# Fitting a minibinder to a lipocalin-like protein

The surface this binder covers is a patch of β-strands on a lipocalin-like protein from Tenacibaculum, with hydrophobic side chains in the middle and charged ones around the rim. The 63-residue minibinder meets it with its second and third helices and the loop between them.

Target sequence: MKYKILTFLFFTTLSVISQKKTINKSDIYGCWTDSFEEYSNESNFKVFRPCNYDKIPPARFRYRFEIKKNGEFQWLEMAENDGHYMRKGTWTYDSKSKTLSVFNKKKNKVKDLVIINMIKGMLTLEKN

Starting binder: QDPDKLTKAEVRALMLQVLKEMGLSPDKLDEKRFRFVYRISQLPPFEKEDIIELMRGIFAQLQ

Here is the predicted structure of the unmutated complex.
């Protein structure tokens, strides 16, 4: 059967192709809290969980930010007097570099968030 | 050893396999990256495929 040999060789050349996963901005909307118990200070990465994640233990200070659909970015900031307040700015996202850029009210860039992974409610960022 | 969780040896082997698939040198498997991936791999609800996706995300920064 001449065609069986050709069919077999054709299928054996369809080997693994590494899939590139995109992370779209719709995947990252929401409120994210620092889950520092899930990574070490030595790590090159940070782990964030949804702000309503029920396994977050109490802490004296826990950083959080919110990525809103309307382009607003909010983040918790520590005041000099031990108070905390939410700052407001804007964000842009480049899906090619997986980088979310944050801008203050004067349109100056204040930070970049480089997204490593987003699976099952766990957001992994590169540590700057 | 929990039979449903990846062992340290299995995590290292998978990380080397992912590096090879991405055309990256095996010397990109360092102890800091290994410890992070292993720690996450021990958490419910992550499965093997989730940990492989995490590895791809980590190593993609090296391209």
């Amino acid at each position: 059967m001449k065609y069986k040999i050709l069919t077999f060789l054709f299928f054996t050349t369809l080997s693994v192709i590494s899939q590139k996963k995109t992370i779209n901005k719709s995947d990252i909307y929401g409120c994210w809290t620092d889950s520092f118990e899930e990574y070490s200070n030595e790590s090159n990465f940070k782990v964030f969980r949804p702000c309503n994640y029920d396994k977050i233990p109490p802490a004296r200070f826990r950083y959080r930010f919110e990525i809103k659909k309307n382009g607003e970015f909010q983040w918790l900031e520590m005041a000099e007097n031990d108070g905390h307040y939410m700052r407001k700015g804007t964000w842009t996202y480049d899906s090619k570099s997986k980088t979310l850029s944050v801008f203050n009210k004067k349109k100056n860039k204040v930070k970049d968030l480089v997204i490593i992974n987003m699976i099952k409610g766990m957001l992994t960022l590169e540590k700057n | 050893q929990d039979p449903d969780k990846l062992t340290k040896a299995e995590v290292r082997a998978l990380m080397l396999q992912v590096l090879k698939e991405m055309g990256l040198s095996p010397d990109k498997l360092d102890e800091k990256r290994f410890r992070f991936v292993y720690r996450i791999s021990q958490l419910p609800p992550f499965e093997k495929e989730d940990i492989i996706e995490l590895m791809r995300g980590i190593f993609a920064q090296l391209q």

Nothing here comes from an assay; all structures and effects on binding are model predictions. Each mutant is built on the current lead, initially the starting binder, and every substitution is in the binder.

## G to L at position 57

Problem: G57, in helix 3, only grazes target I116. Is binding gained or reduced with leucine here?

Solution: Reduced, and sharply, the model predicts. No reliable binding pose emerges, perhaps because leucine needs more room than this spot offers.

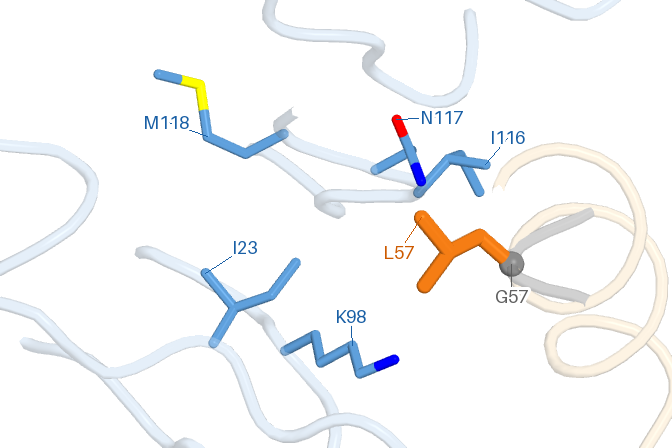
G to L at position 57 (old side chain gray, new orange), near target I116 and N117 (blue). These views use one predicted model apiece and draw its polar contacts as dashes; some don't hold up in repeat predictions, and the text doesn't count them.

## F to M at position 46, E to R at 53, I to N at 58

Problem: Loop residue F46 rests on target I119, K120 and M122. In helix 3, E53 forms a salt bridge with target K21, and I58 meets target F45 and I116. Are these substitutions likely to strengthen binding?

Solution: No, they are predicted to weaken it greatly, leaving the pose uncertain. Lost hydrophobic packing and a reversed charge could both contribute.

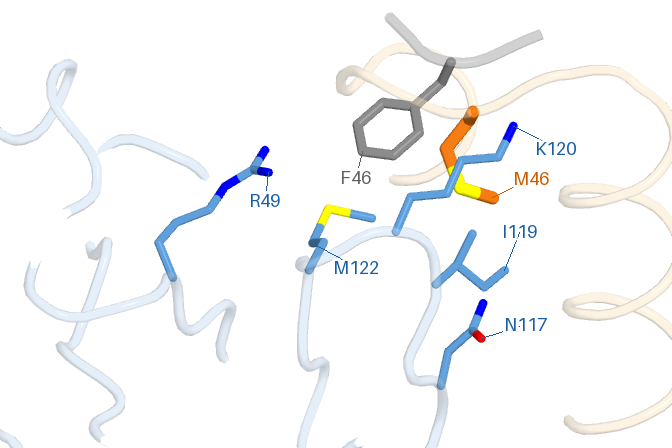
F to M at position 46, with target I119, K120 and M122.

## E to V at position 21, R to Q at 33, E to Y at 47

Problem: E21 (helix 1) has no lasting contact, while R33 (helix 2) and E47 (loop) brush target F45 and K120, respectively. Does this mutant gain or lose affinity?

Solution: It loses much of its predicted affinity. V21 reaches target I17 and Q33 meets target F45, but the binder shifts and its F46 leaves target K120. No single cause can be separated out.

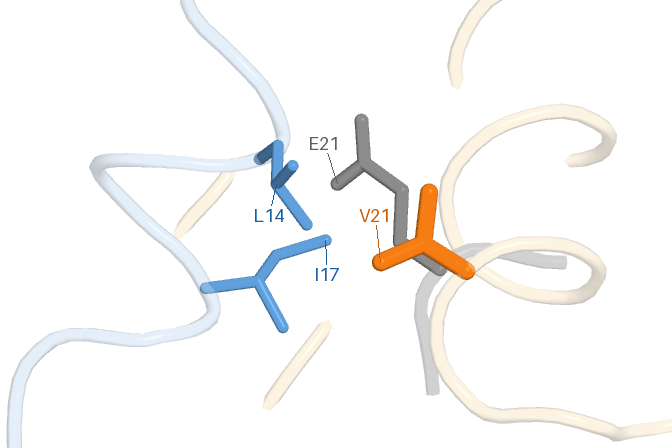
E to V at position 21, with target L14 and I17.

## F to Y at position 36, R to G at 39, E to D at 53

Problem: In helix 2, F36 nestles among target Y39, F45, V47 and T124, and R39 hydrogen-bonds to the backbone of target E37. E53 pairs with target K21. Imagine all three substitutions together: how would affinity compare?

Solution: Predicted affinity is far lower. The binder shifts, and although Y36 hydrogen-bonds to target T124, the bonds to target E37 and K21 vanish, probably a poor trade.

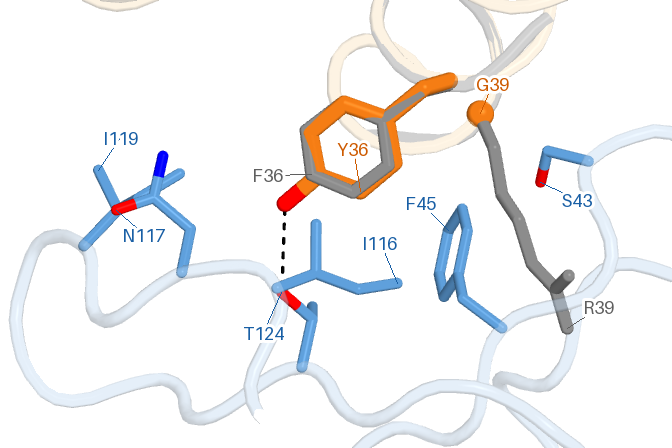
F to Y at position 36 and R to G at 39, with target S43, F45 and T124.

## F to Y at position 36

Problem: Would this substitution alone, in F36's pocket around target F45 and V47, hurt how the binder sticks?

Solution: Yes, it is predicted to hurt badly, with no dependable pose. The pocket may have trouble accommodating the added hydroxyl.

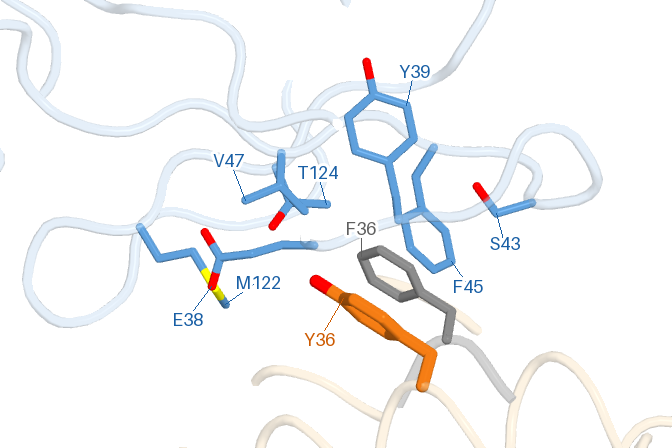
F to Y at position 36, with target Y39, F45, V47 and T124.

## F to L at position 36, P to Y at 45, E to Y at 53

Problem: F36 fills its pocket, the loop backbone at P45 hydrogen-bonds to target K120, and E53 pairs with target K21. Does this mutant enhance binding?

Solution: No, modelled binding falls steeply and the placement is unresolved. Losing both an aromatic ring in the pocket and a salt bridge is a plausible reason.

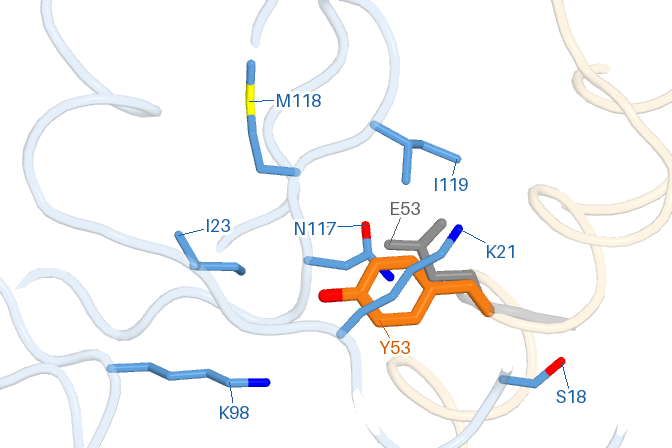
E to Y at position 53, with target K21 and I119.

## K to E at position 48, G to S at 57, I to L at 58

Problem: Along helix 3, K48 has no stable contact, G57 skims target I116, and I58 leans on target F45 and I116. Is binding gained or reduced?

Solution: Greatly reduced, by prediction. S57 hydrogen-bonds to target N117, but the binder moves, L58 misses target F45, and F36 loses target Y39. The disturbed packing may outweigh the new bond.

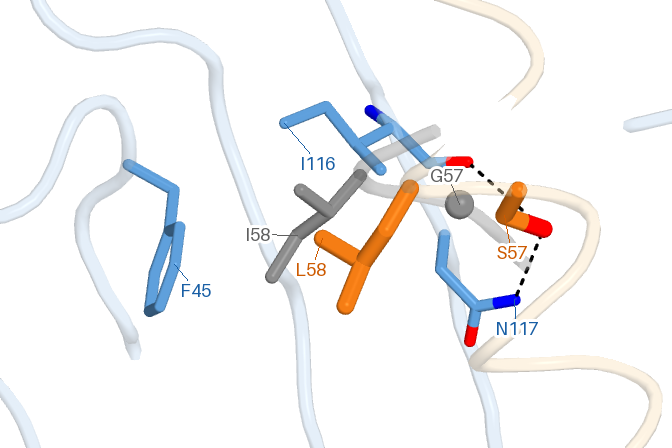
G to S at position 57 and I to L at 58, with target F45, I116 and N117.

## R to N at position 39, E to W at 47, E to W at 53

Problem: R39 lies against target E38 and Y39 and bonds to target E37. E47 grazes target K120, and E53 pairs with target K21. Is this combination likely to strengthen binding?

Solution: No, binding is expected to be much weaker, and no clear pose forms. Asparagine may lack arginine's reach, and tryptophan cannot supply a salt bridge.

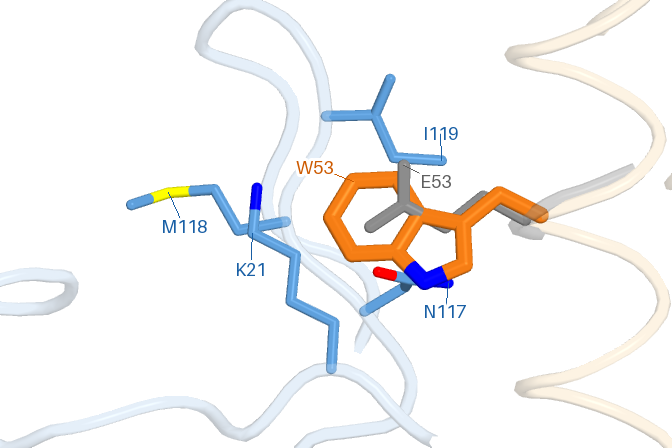
E to W at position 53, with target K21 and I119.

## F to S at position 36

Problem: F36 touches target Y39, F45, V47 and T124. Does a serine mutant gain or lose affinity?

Solution: It loses heavily in the model. S36 hydrogen-bonds to the backbone of target S40 but keeps only target F45 of its packing partners, probably leaving the pocket underfilled.

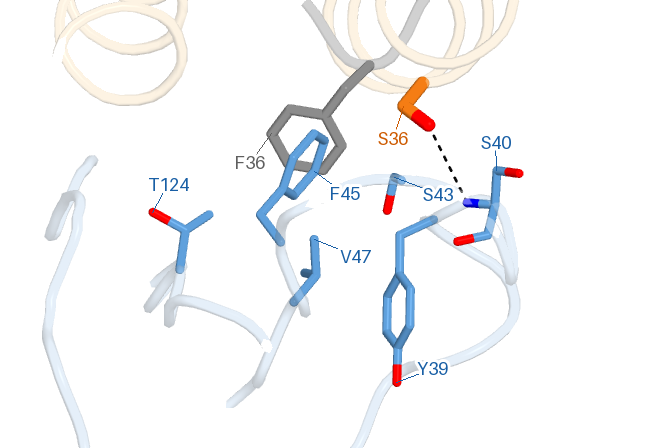
F to S at position 36, with target S40 and F45.

## P to E at position 45

Problem: P45 holds target K120 through a backbone hydrogen bond. Imagine glutamate in this loop position instead: how would affinity compare?

Solution: Predicted affinity is higher. E45 keeps the backbone bond and adds a salt bridge with target R49, the likely source of the gain. This mutant becomes the current lead.

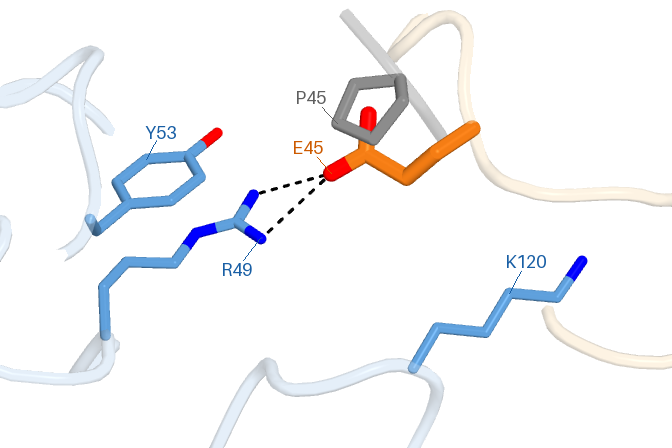
P to E at position 45, with target R49 and K120.

## F to L at position 36, F to M at 46, E to F at 49

Problem: F36 occupies its pocket, F46 covers target I119, K120 and M122, and E49 (helix 3) has no regular partner. Would these substitutions hurt binding?

Solution: Yes, they are predicted to hurt severely. The model cannot place the binder reliably, possibly because two interface rings disappear together.

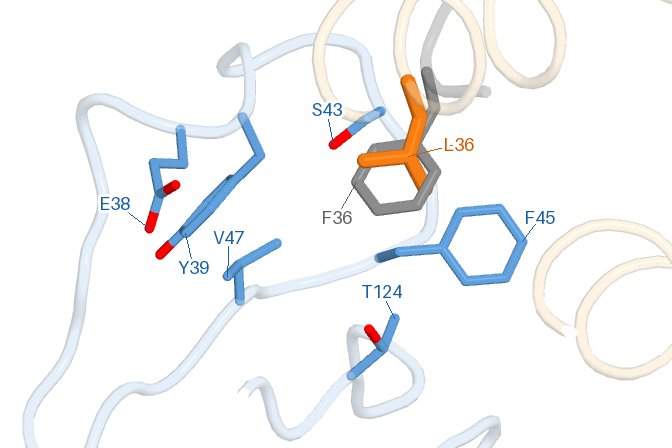
F to L at position 36, with target Y39, F45 and V47.

## Q to N at position 1, G to S at 57, Q to R at 61

Problem: Terminal Q1 has no lasting contact. In helix 3, G57 brushes target I116 and Q61 rests against it. Does this mutant enhance binding?

Solution: Yes, predicted binding improves. S57 fits against target I116 and N117, while R61 lies across target V114 and I116 and forms a salt bridge with target E126. These gains seem to outweigh lost packing between F46 and target K120 and between L54 and target N117, though no substitution is tested alone. All three join E45 in the current lead.

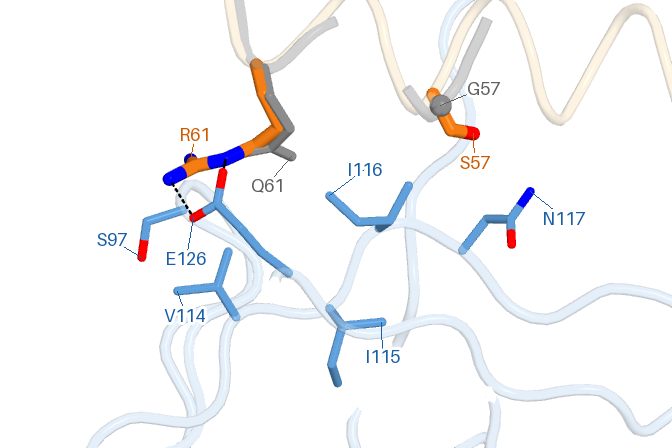
Q to R at position 61 and G to S at 57, with target V114, I116, N117 and E126.

## A to E at position 9

Problem: A9, in helix 1, makes no consistent target contact. Is binding gained or reduced with glutamate?

Solution: Neither; predicted binding is about unchanged. F46 and L54 recover their lost contacts, but E9 itself finds no partner, which may explain the tie. The current lead keeps A9.

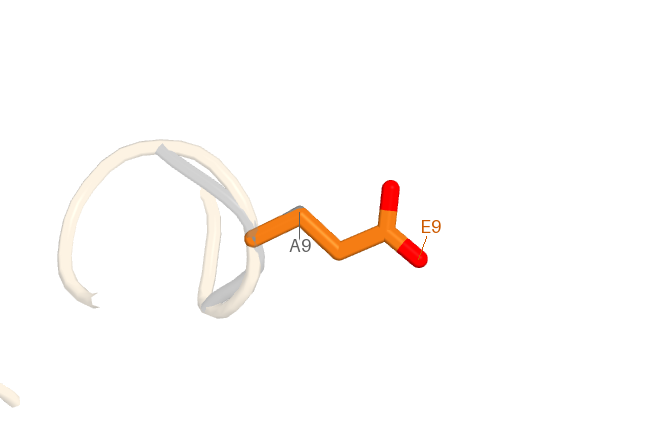
A to E at position 9, with no target residue close enough to draw.

## Q to E at position 17, F to L at 46, I to F at 58

Problem: Q17 (helix 1) meets target F11, F46 covers target I119 and M122, and I58 touches target F45. Are these substitutions likely to strengthen binding?

Solution: No, computed binding is far weaker. F58 reaches target F45 and I116, but E17 disengages, L46 only skims its neighbours, and R61 loses target V114. Thinner packing overall is a likely cause.

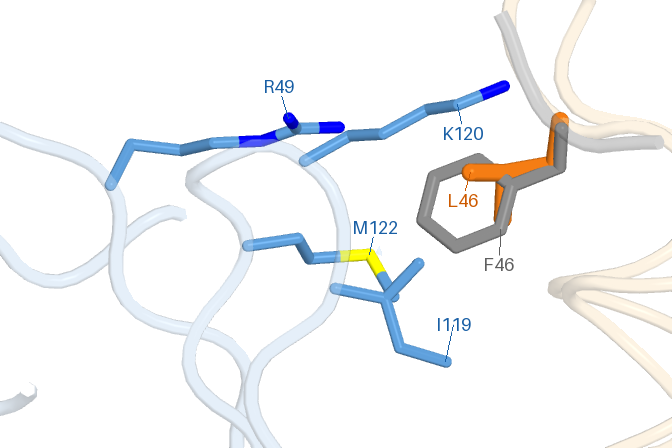
F to L at position 46, with target I119, K120 and M122.

## L to V at position 43

Problem: Loop residue L43 lightly touches target E38, R49 and M122. Does the valine mutant gain or lose affinity?

Solution: Predicted affinity drops sharply, with no trustworthy pose. Such light contacts do not explain the loss; β-branched valine might distort the loop.

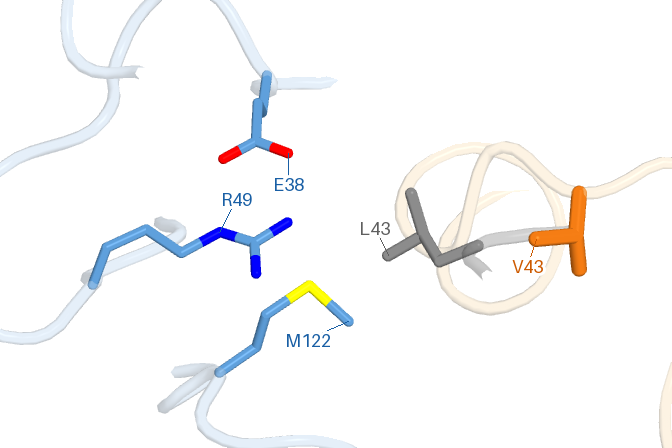
L to V at position 43, with target E38, R49 and M122.

## K to S at position 48, L to F at 54, I to Y at 58

Problem: In helix 3, K48 now meets target F10, L54 grazes target N117, I119 and T124, and I58 rests on target F45. With all three replaced, how would affinity compare?

Solution: It is predicted to be much lower, and the pose is undetermined. Two larger rings may crowd the helix off the strands.

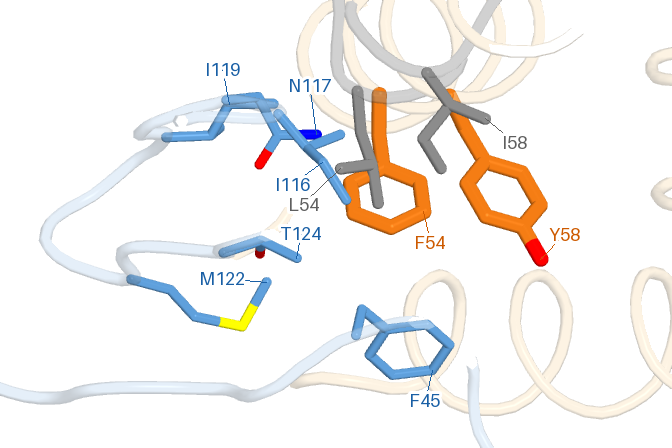
L to F at position 54 and I to Y at 58, with target F45, N117 and I119.

## A to V at position 13, F to L at 36, E to P at 49

Problem: A13 (helix 1) has no steady partner, F36 sits in its pocket, and E49 now touches target I17. Would these substitutions hurt binding?

Solution: Yes, a large loss is predicted. L36 retains only target F45, and neither V13 nor P49 engages the target. An underfilled pocket may contribute, as may proline's effect on helix 3.

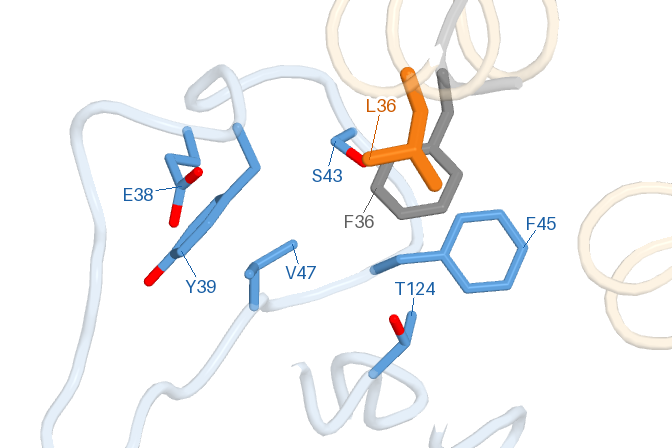
F to L at position 36, with target Y39, F45, V47 and T124.

## What this target wants

The best design carries Q to N at position 1, P to E at 45, G to S at 57 and Q to R at 61. It has a confidently modelled interface and is predicted to bind far better than the start.

Final binder: NDPDKLTKAEVRALMLQVLKEMGLSPDKLDEKRFRFVYRISQLPEFEKEDIIELMRSIFARLQ

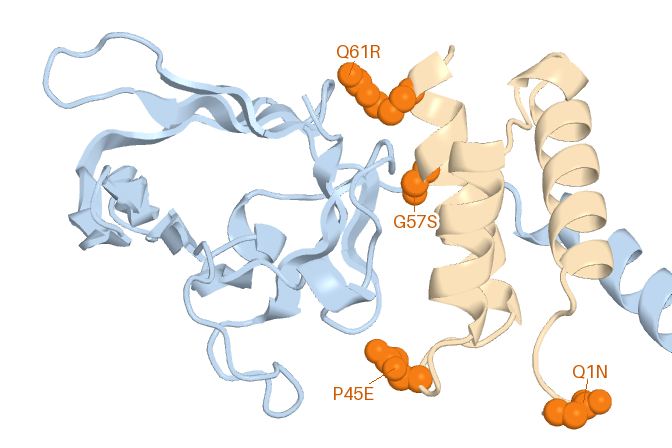
The final complex, with the target pale blue, the binder pale orange and the substituted side chains as orange spheres.

The predictions favor a hydrophobic centre built on binder F36, set among target Y39, F45, V47 and T124; tyrosine and serine each fare much worse there. Binder I40, F46 and I58 extend the packing, although the case for keeping F46 and I58 rests on combined substitutions.

At the rim, they favor complementary charges: binder E45 against target R49, binder D50 against target K120, and binder R61 against target E126. Binder R39 supplies a long hydrogen-bond donor for the backbone of target E37.

They also favor a small side chain at binder position 57 and leucine over valine at 43. The changes to avoid appear to be extra bulk where helix 3 lies close to the strands and new hydrogen bonds that come at the cost of central packing.